# Side-chain substitutions in a minibinder against an RloB domain-containing protein

The target, an RloB domain-containing protein from Bacillota: MGVQLIFAVETNKKCNSDWIYIKDTVEHFYAYERTQLKLSVVYLDGKGNYSSKKKQKEIDSLISQYRTTSKTNQSKVICCFDCDDYDSKQEDLKFLEDAEKFCKDKGYEFVWFCKDVEQVYIGKRVADMQKKKEAANFKAKKRIEEVIPENLTAVKYRVNKSNIMKVLDQCPGVVRKMK

The starting binder, 69 residues long: DIEEYVRRKARFAEQFGFASLYIRYAREYLEEAPGLSPGEKERIFRRVERIFRRADAARRAREARERRR

The predicted pose of the binder on its target:
């Protein structure tokens, strides 16, 4: 009996900066039985691919493979998106609305980072060329210890905030740590 | 508080499992509860433990029925 959390993230395997922050969040703020929790990632290689047949087949394969190990195993899909310029560009707002509706229709969780993952975890935007280095530095220096949980429990889009821990608090198989 | 923790996690234990995890961390939630003596915390913990074990038993019974159809 176990749960798999499948995080669908915008980046790719070569530049996996957003996954580093997400994985650190789970591992730092939550307790779980290691034999009862599996963390998996699907790299969308561009946010527009969240609903593509290829990526949906990839997600379905992870679900099926995990269930093969035990019939009581369950998976929860968590799609993660940057808000970008949702507050000044109509196309960015429409993207988020379409993605959220898609997640709701599929029974997926919808996680957002306002305005992007670096803004939330580091407090500033990071140039594309520096994102991989900054994420590696964040992990190496254990900067997740400096992150305030209240920044990760927002219910609506707000700069420097995310709903990731609001979503994770609703996931089975994890418990928010007491300090 | 402990009542909210138990309410939420007992539903999860019944639906998804993980009762042992939730029992282990229930004591941490009780240690943060103000105004309770150690004896009161222990009595509450025993009641909480029974709640989670009942939820787990209900889940196991449901899953056994579903395997048989």
């Amino acid at each position: 009996m176990g749960v798999q959390l499948i995080f669908a993230v915008e980046t790719n395997k070569k530049c996996n900066s957003d996954w580093i922050y997400i994985k650190d969040t789970v591992e730092h703020f939550y307790a779980y039985e290691r034999t009862q929790l599996k963390l998996s990632v699907v790299y969308l290689d561009g946010k527009g691919n969240y609903s593509s047949k290829k990526k949906q087949k990839e997600i379905d394969s992870l679900i099926s493979q995990y269930r093969t190990t035990s019939k009581t195993n369950q998976s929860k899909v968590i799609c993660c998106f940057d808000c970008d310029d949702y507050d000044s560009k109509q196309e960015d707002l429409k993207f988020l609305e379409d993605a959220e509706k898609f997640c709701k229709d599929k029974g997926y969780e919808f996680v957002w980072f306002c305005k992007d993952v670096e803004q939330v975890y580091i407090g500033k935007r990071v140039a594309d060329m520096q994102k991989k280095k900054e994420a590696a530095n964040f992990k190496a220096k254990k900067r997740i210890e400096e992150v305030i949980p209240e920044n990760l429990t927002a219910v609506k889009y707000r700069v420097n905030k995310s709903n990731i821990m609001k979503v994770l608090d609703q996931c089975p198989g994890v418990v928010r740590k007491m300090k | 508080d402990i009542e909210e923790y138990v309410r939420r996690k007992a539903r999860f234990a019944e639906q998804f499992g993980f009762a042992s995890l939730y029992i282990r961390y229930a004591r941490e939630y009780l240690e943060e509860a103000p105004g309770l003596s150690p004896g009161e915390k222990e009595r509450i913990f025993r009641r909480v433990e029974r709640i989670f074990r009942r939820a787990d038993a209900a889940r196991r019974a449901r899953e056994a029925r579903e395997r048989r159809r």

The target site brought together Met1 to Val3, Ala31 to Gln36, Thr72 to Lys76, and Asp169 to Met178. The binder met it mainly through its first two helices and the loop between them, with a small contribution from helix 3.

Every structure and outcome here came from computation, not from an experiment. Each variant carried substitutions in the binder and was built on, and compared with, the best design so far.

## Arginine 8 to threonine, phenylalanine 18 to leucine

This pair probably left the binder holding the target less tightly. The binder's Arg8 had only grazed the target's Asp169 and Gln170, whereas its loop residue Phe18 had lain against Met1 to Val3, Gln36, Pro172 and Gly173. A smaller leucine may have covered less of that surface, but the variant had no reliable modelled pose to inspect.

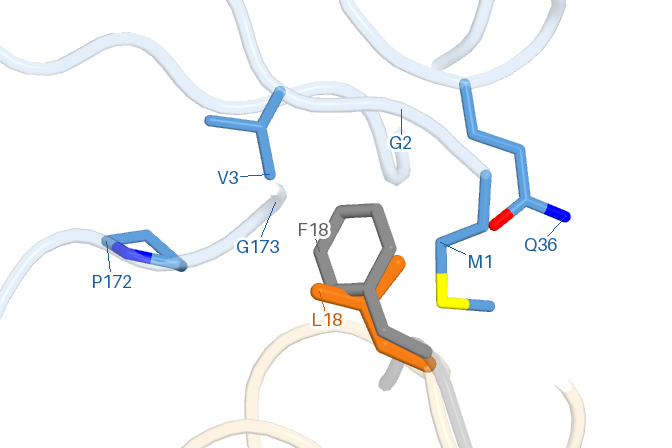
Phenylalanine 18 to leucine near Val3, Gln36 and Pro172, with the old side chain gray, the new one orange and target residues blue. The close-ups each come from a single predicted structure, whose polar contacts are dashed; the text goes by what most predictions agree on, which may be fewer bonds.

## Phenylalanine 12 to leucine, phenylalanine 18 to leucine

Checked in silico, this looked like a large downgrade. Both binder rings had touched the target's Pro172, with Phe12 of helix 1 also covering Gln170 and Cys171. Aromatic rings pack well against proline, so removing both may have been costly. No dependable pose emerged.

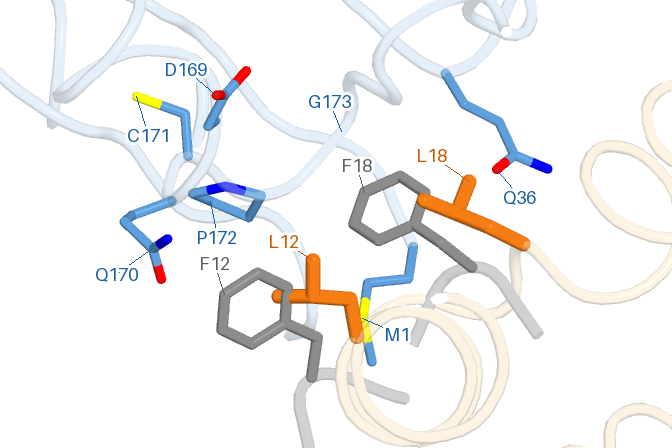
Leucines replacing phenylalanines 12 and 18, near the target's Gln36 and Gln170 to Gly173.

## Phenylalanine 12 to leucine, phenylalanine 16 to tyrosine

The predicted effect on binding was favorable, and both substitutions were carried forward. In helix 1, Tyr16 kept phenylalanine's contacts with the target's Gln74 and Pro172, added Val3 and Lys76, and hydrogen-bonded to that lysine. A ring with a hydroxyl plausibly suited this partly polar patch.

Leu12 retained only the target's Gln170, to which the binder's Arg11 gained a hydrogen bond, while the binder's Phe18 lost contact with Pro172. Neither substitution was tested alone.

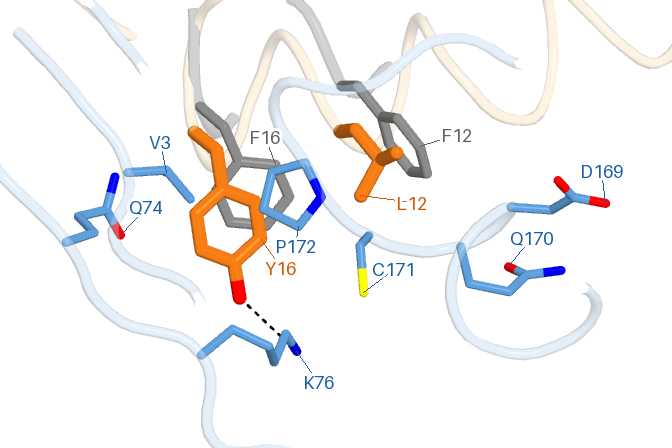
Phenylalanine 12 to leucine and phenylalanine 16 to tyrosine, near the target's Gln74, Lys76, Gln170 and Pro172.

## Phenylalanine 18 to leucine, leucine 21 to isoleucine

The takeaway was that predicted binding deteriorated sharply. The binder's Leu21, in helix 2, had rested on the target's Tyr32, Gly173 and Val175, close to Phe18. Reshaping neighboring hydrophobic residues together may have spoiled their fit, although the variant's placement was too uncertain to tell.

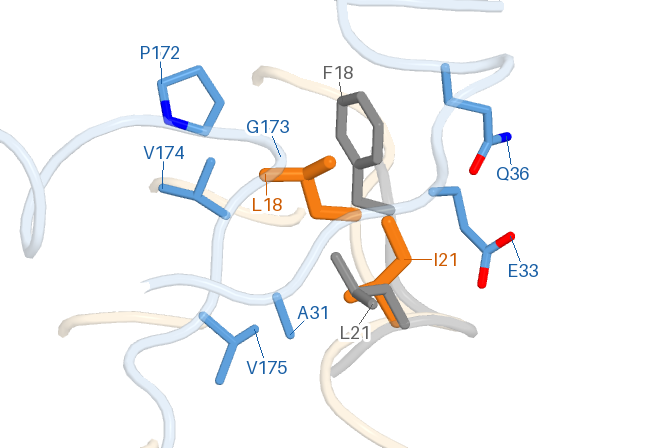
Phenylalanine 18 to leucine and leucine 21 to isoleucine, laid onto the earlier pose near the target's Gln36, Gly173 and Val175.

## Tyrosine 5 to tryptophan, phenylalanine 18 to leucine

The binder probably held the target far less tightly, and no trustworthy pose was found. Its Tyr5, in helix 1, had leaned on the target's Val175. Tryptophan may have been too bulky there, but that effect could not be separated from the loss of the loop's ring.

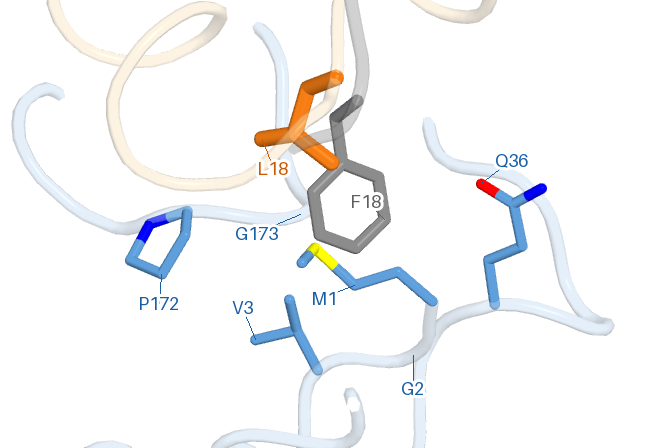
Phenylalanine 18 to leucine beside the target's Met1, Val3 and Gln36.

## Phenylalanine 18 to histidine, tyrosine 22 to isoleucine, glutamate 28 to leucine, glutamate 63 to valine

In silico, this set looked like a major step down, with no convincing pose. In helix 2, Tyr22 and Glu28 had hydrogen-bonded to the target backbone at Gly173 and Met178, respectively, which the isoleucine and leucine side chains could not do. Histidine also made the loop more polar, while Glu63 of helix 3 had merely brushed the target's Thr72. Any of these might have contributed.

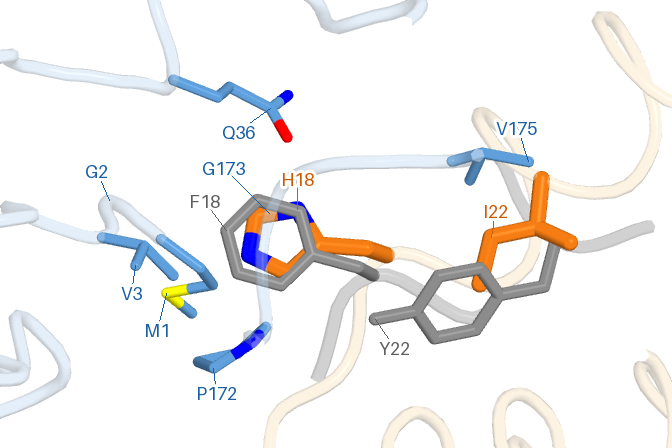
Phenylalanine 18 to histidine and tyrosine 22 to isoleucine, near the target's Val3, Gly173 and Val175.

## Glutamate 28 to glutamine, tyrosine 29 to arginine, glutamate 32 to phenylalanine

The computed verdict was favorable, and all three were kept. These helix 2 positions touched the target's Met178 before and after, and Arg29 preserved tyrosine's hydrogen bond to the Arg176 backbone. Phenylalanine may have suited the nonpolar methionine better than glutamate had. However, Gln28 lost the bond to Met178's backbone and the binder's Arg11 lost its bond to Gln170, so the contacts did not clearly explain the gain.

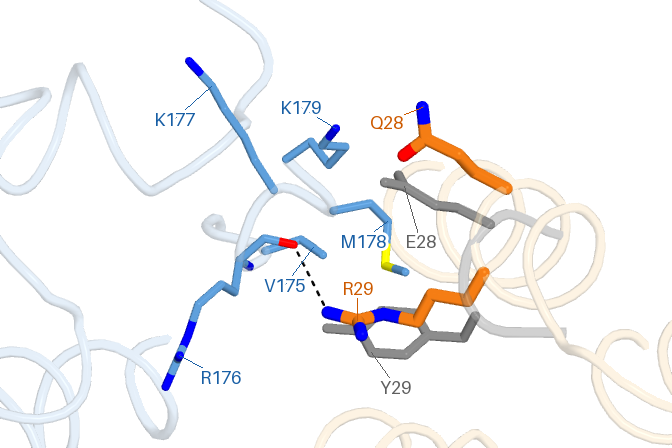
Glutamate 28 to glutamine and tyrosine 29 to arginine, beside the target's Arg176 and Met178.

## Glycine 17 to alanine, leucine 21 to glutamate

Here, predicted binding fell steeply and the pose became uncertain. Glutamate brought a charge to where leucine had covered the target's Tyr32 and Val175, probably a poor match. The binder's Gly17 had scarcely reached the target's Met1, but alanine may have restricted the loop's backbone.

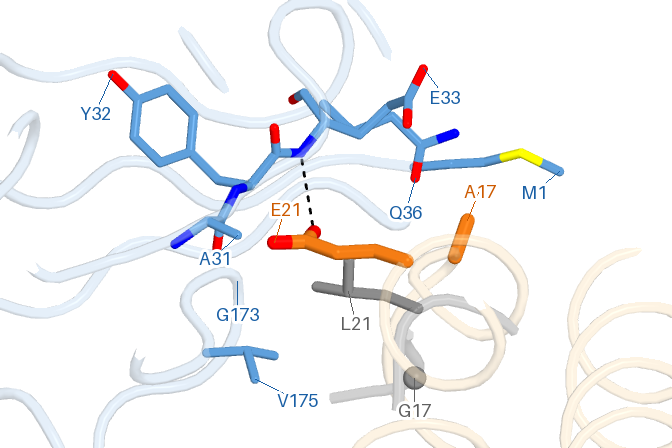
Glycine 17 to alanine and leucine 21 to glutamate, near the target's Met1, Tyr32 and Val175.

## Lysine 9 to phenylalanine, phenylalanine 18 to tyrosine

These substitutions probably loosened binding greatly, leaving no reliable pose. Lys9, in helix 1, had hydrogen-bonded to the target backbone at Asp169 and Val174. Lysine's amino group suits backbone carbonyls, and phenylalanine offered no equivalent. Tyr18 also added a hydroxyl that may have lacked a partner.

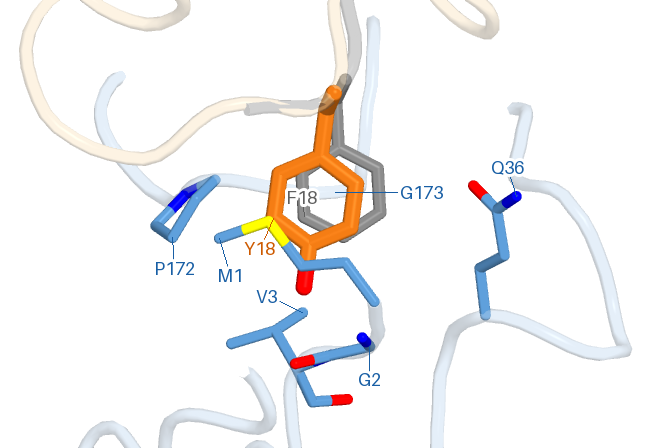
Phenylalanine 18 to tyrosine near the target's Val3, Gln36 and Gly173.

## Phenylalanine 18 to leucine, tyrosine 25 to glycine

Checked computationally, this looked like an upgrade, and it became the best design so far. Leu18 kept the target's Val3 and Gln36, gained Met1, and gave up Gly2 and Gly173. In helix 2, Tyr25 had covered the target's Ala31 and Val175, whereas glycine only grazed Val175. The binder's Leu12 also lost contact with Gln170.

These contacts did not explain the improvement. Leu18 had appeared only in poorer variants until now, so its effect apparently depended on context. Perhaps removing Tyr25 let the binder settle differently, though the retained changes at positions 28, 29 and 32 could also have mattered.

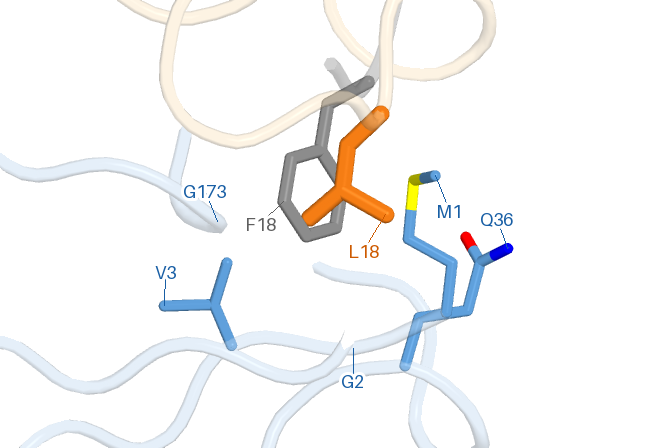
Phenylalanine 18 to leucine beside the target's Met1, Val3 and Gln36.

## Arginine 8 to threonine, leucine 21 to isoleucine

The predicted effect was about neutral, and the pair was not kept. Thr8 touched the target's Gln170 as arginine had. Ile21 held Tyr32 and Val175 but lost Gly173 and Val174. Elsewhere, the binder's Leu12 gained Cys171 and its Phe32 lost Met178. Retaining hydrophobic cover at position 21 may have been enough in this setting.

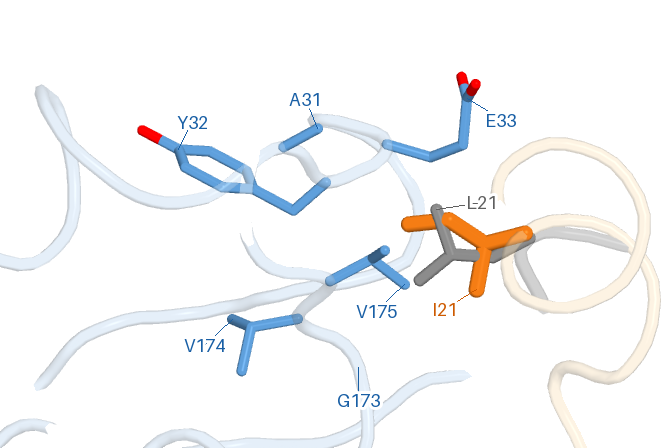
Leucine 21 to isoleucine near the target's Tyr32 and Val175.

## Lysine 9 to valine, glutamine 28 to glutamate, arginine 62 to phenylalanine

The upshot was a severe decline in predicted binding, without a dependable pose. The binder's Gln28 had hardly touched the target's Met178, and Arg62 in helix 3 had no stable contact. Suspicion therefore fell on valine, which, like phenylalanine earlier, could not make Lys9's hydrogen bonds to the target backbone.

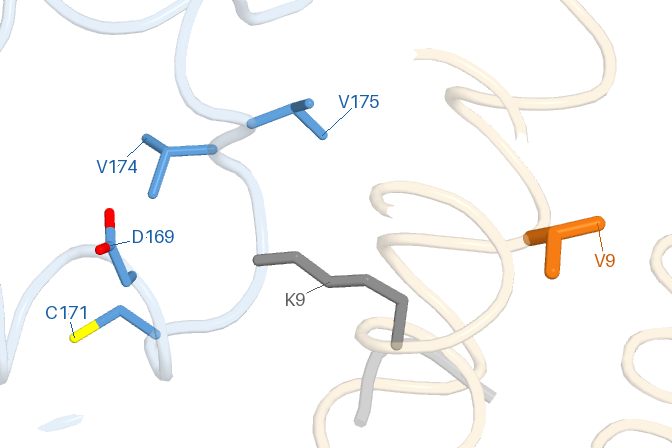
Lysine 9 to valine, laid onto the earlier pose near the target's Asp169 and Val174.

## Glycine 17 to valine, leucine 18 to aspartate, leucine 21 to glutamine

This trio probably bound much more weakly, and could not be placed reliably. Polar groups replaced the leucines that had covered the target's Met1, Val3, Tyr32 and Val175, plausibly undoing hydrophobic packing. Valine may also have strained the binder's loop.

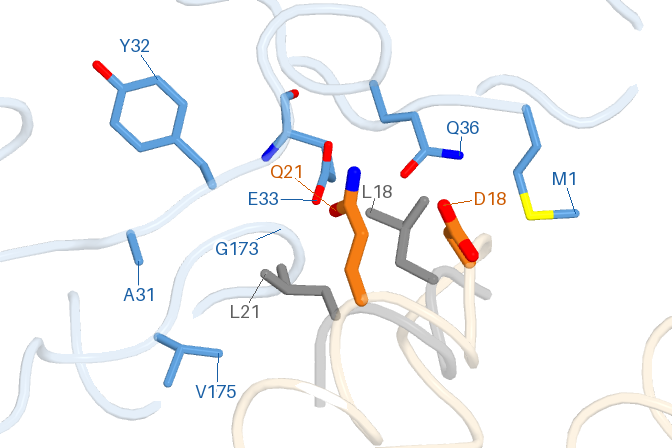
Leucine 18 to aspartate and leucine 21 to glutamine, laid onto the earlier pose near the target's Met1, Tyr32 and Val175.

## Leucine 12 to phenylalanine, glutamine 15 to asparagine, glutamate 63 to serine

In silico, this was a large downgrade with no credible pose. The binder's Leu12 had rested on the target's Pro172, and the restored ring may no longer have fitted. Gln15, in helix 1, had a backbone hydrogen bond with the target's Gln74, which asparagine, less suited to helices, might have disturbed. Glu63 had only skimmed the target's Met1 and Thr72.

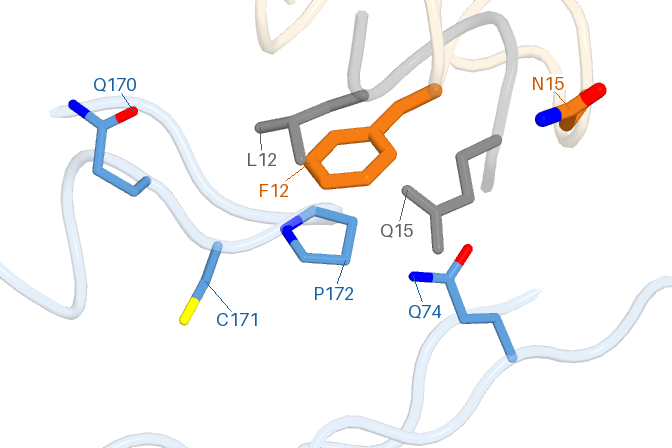
Leucine 12 to phenylalanine and glutamine 15 to asparagine, near the target's Gln74 and Pro172.

## Aspartate 1 to serine, arginine 8 to threonine, glutamine 15 to glutamate, glutamate 63 to leucine

The computed call was favorable, and all four were retained. Their own contacts changed little: Ser1 had no stable partner, Thr8 stayed on the target's Gln170, Glu15 kept the backbone bond with Gln74, and Leu63 grazed Thr72. The gain may have been indirect, since the binder's Leu12 reached Cys171 and its Arg59, in helix 3, formed hydrogen bonds to Gln74 and the Thr72 backbone.

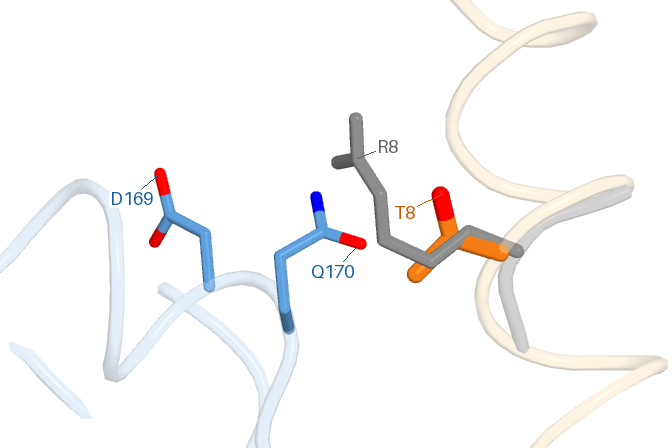
Arginine 8 to threonine beside the target's Asp169 and Gln170.

## The final design and what this target wants

That last variant was the best overall, with a confidently modelled interface and far better predicted binding than the start.

Its sequence: SIEEYVRTKARLAEEYGLASLYIRGARQRLEFAPGLSPGEKERIFRRVERIFRRADAARRARLARERRR

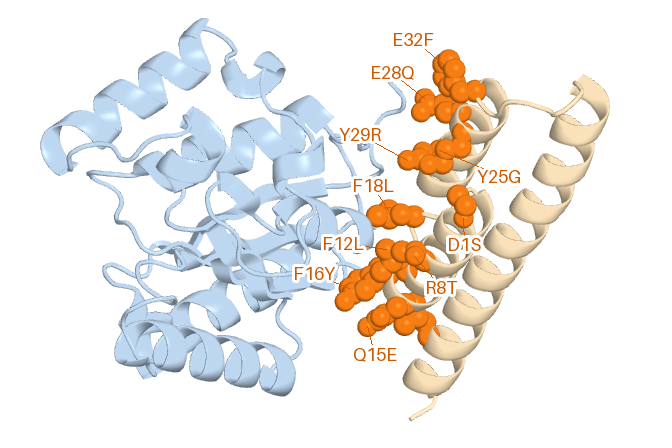
The final complex, with the target pale blue, the binder pale orange and side chains changed from the start as orange spheres.

The predictions favored a hydrophobic center: binder Leu12 on the target's Cys171 and Pro172, Leu18 on Val3 and Gln36, and Leu21 on Tyr32 and Gly173 to Val175. Binder Tyr5 and Phe32 added packing on Val175 and Met178, respectively.

Around this center, they favored hydrogen-bond donors. Binder Lys9, Tyr22 and Arg29 reached the target backbone between Asp169 and Arg176, while Tyr16 bonded to Lys76, Arg11 to Gln170, and Arg59 to Thr72 and Gln74. Binder Arg24 formed a salt bridge with the target's Glu33.

The predictions argued against polar or charged residues at binder positions 18 and 21, nonpolar replacements for Lys9, and larger residues at Gly17, although each was tested only alongside other substitutions. Side-chain size was best judged in context: leucine at 18 was favored only in the design that also exchanged Tyr25 for glycine.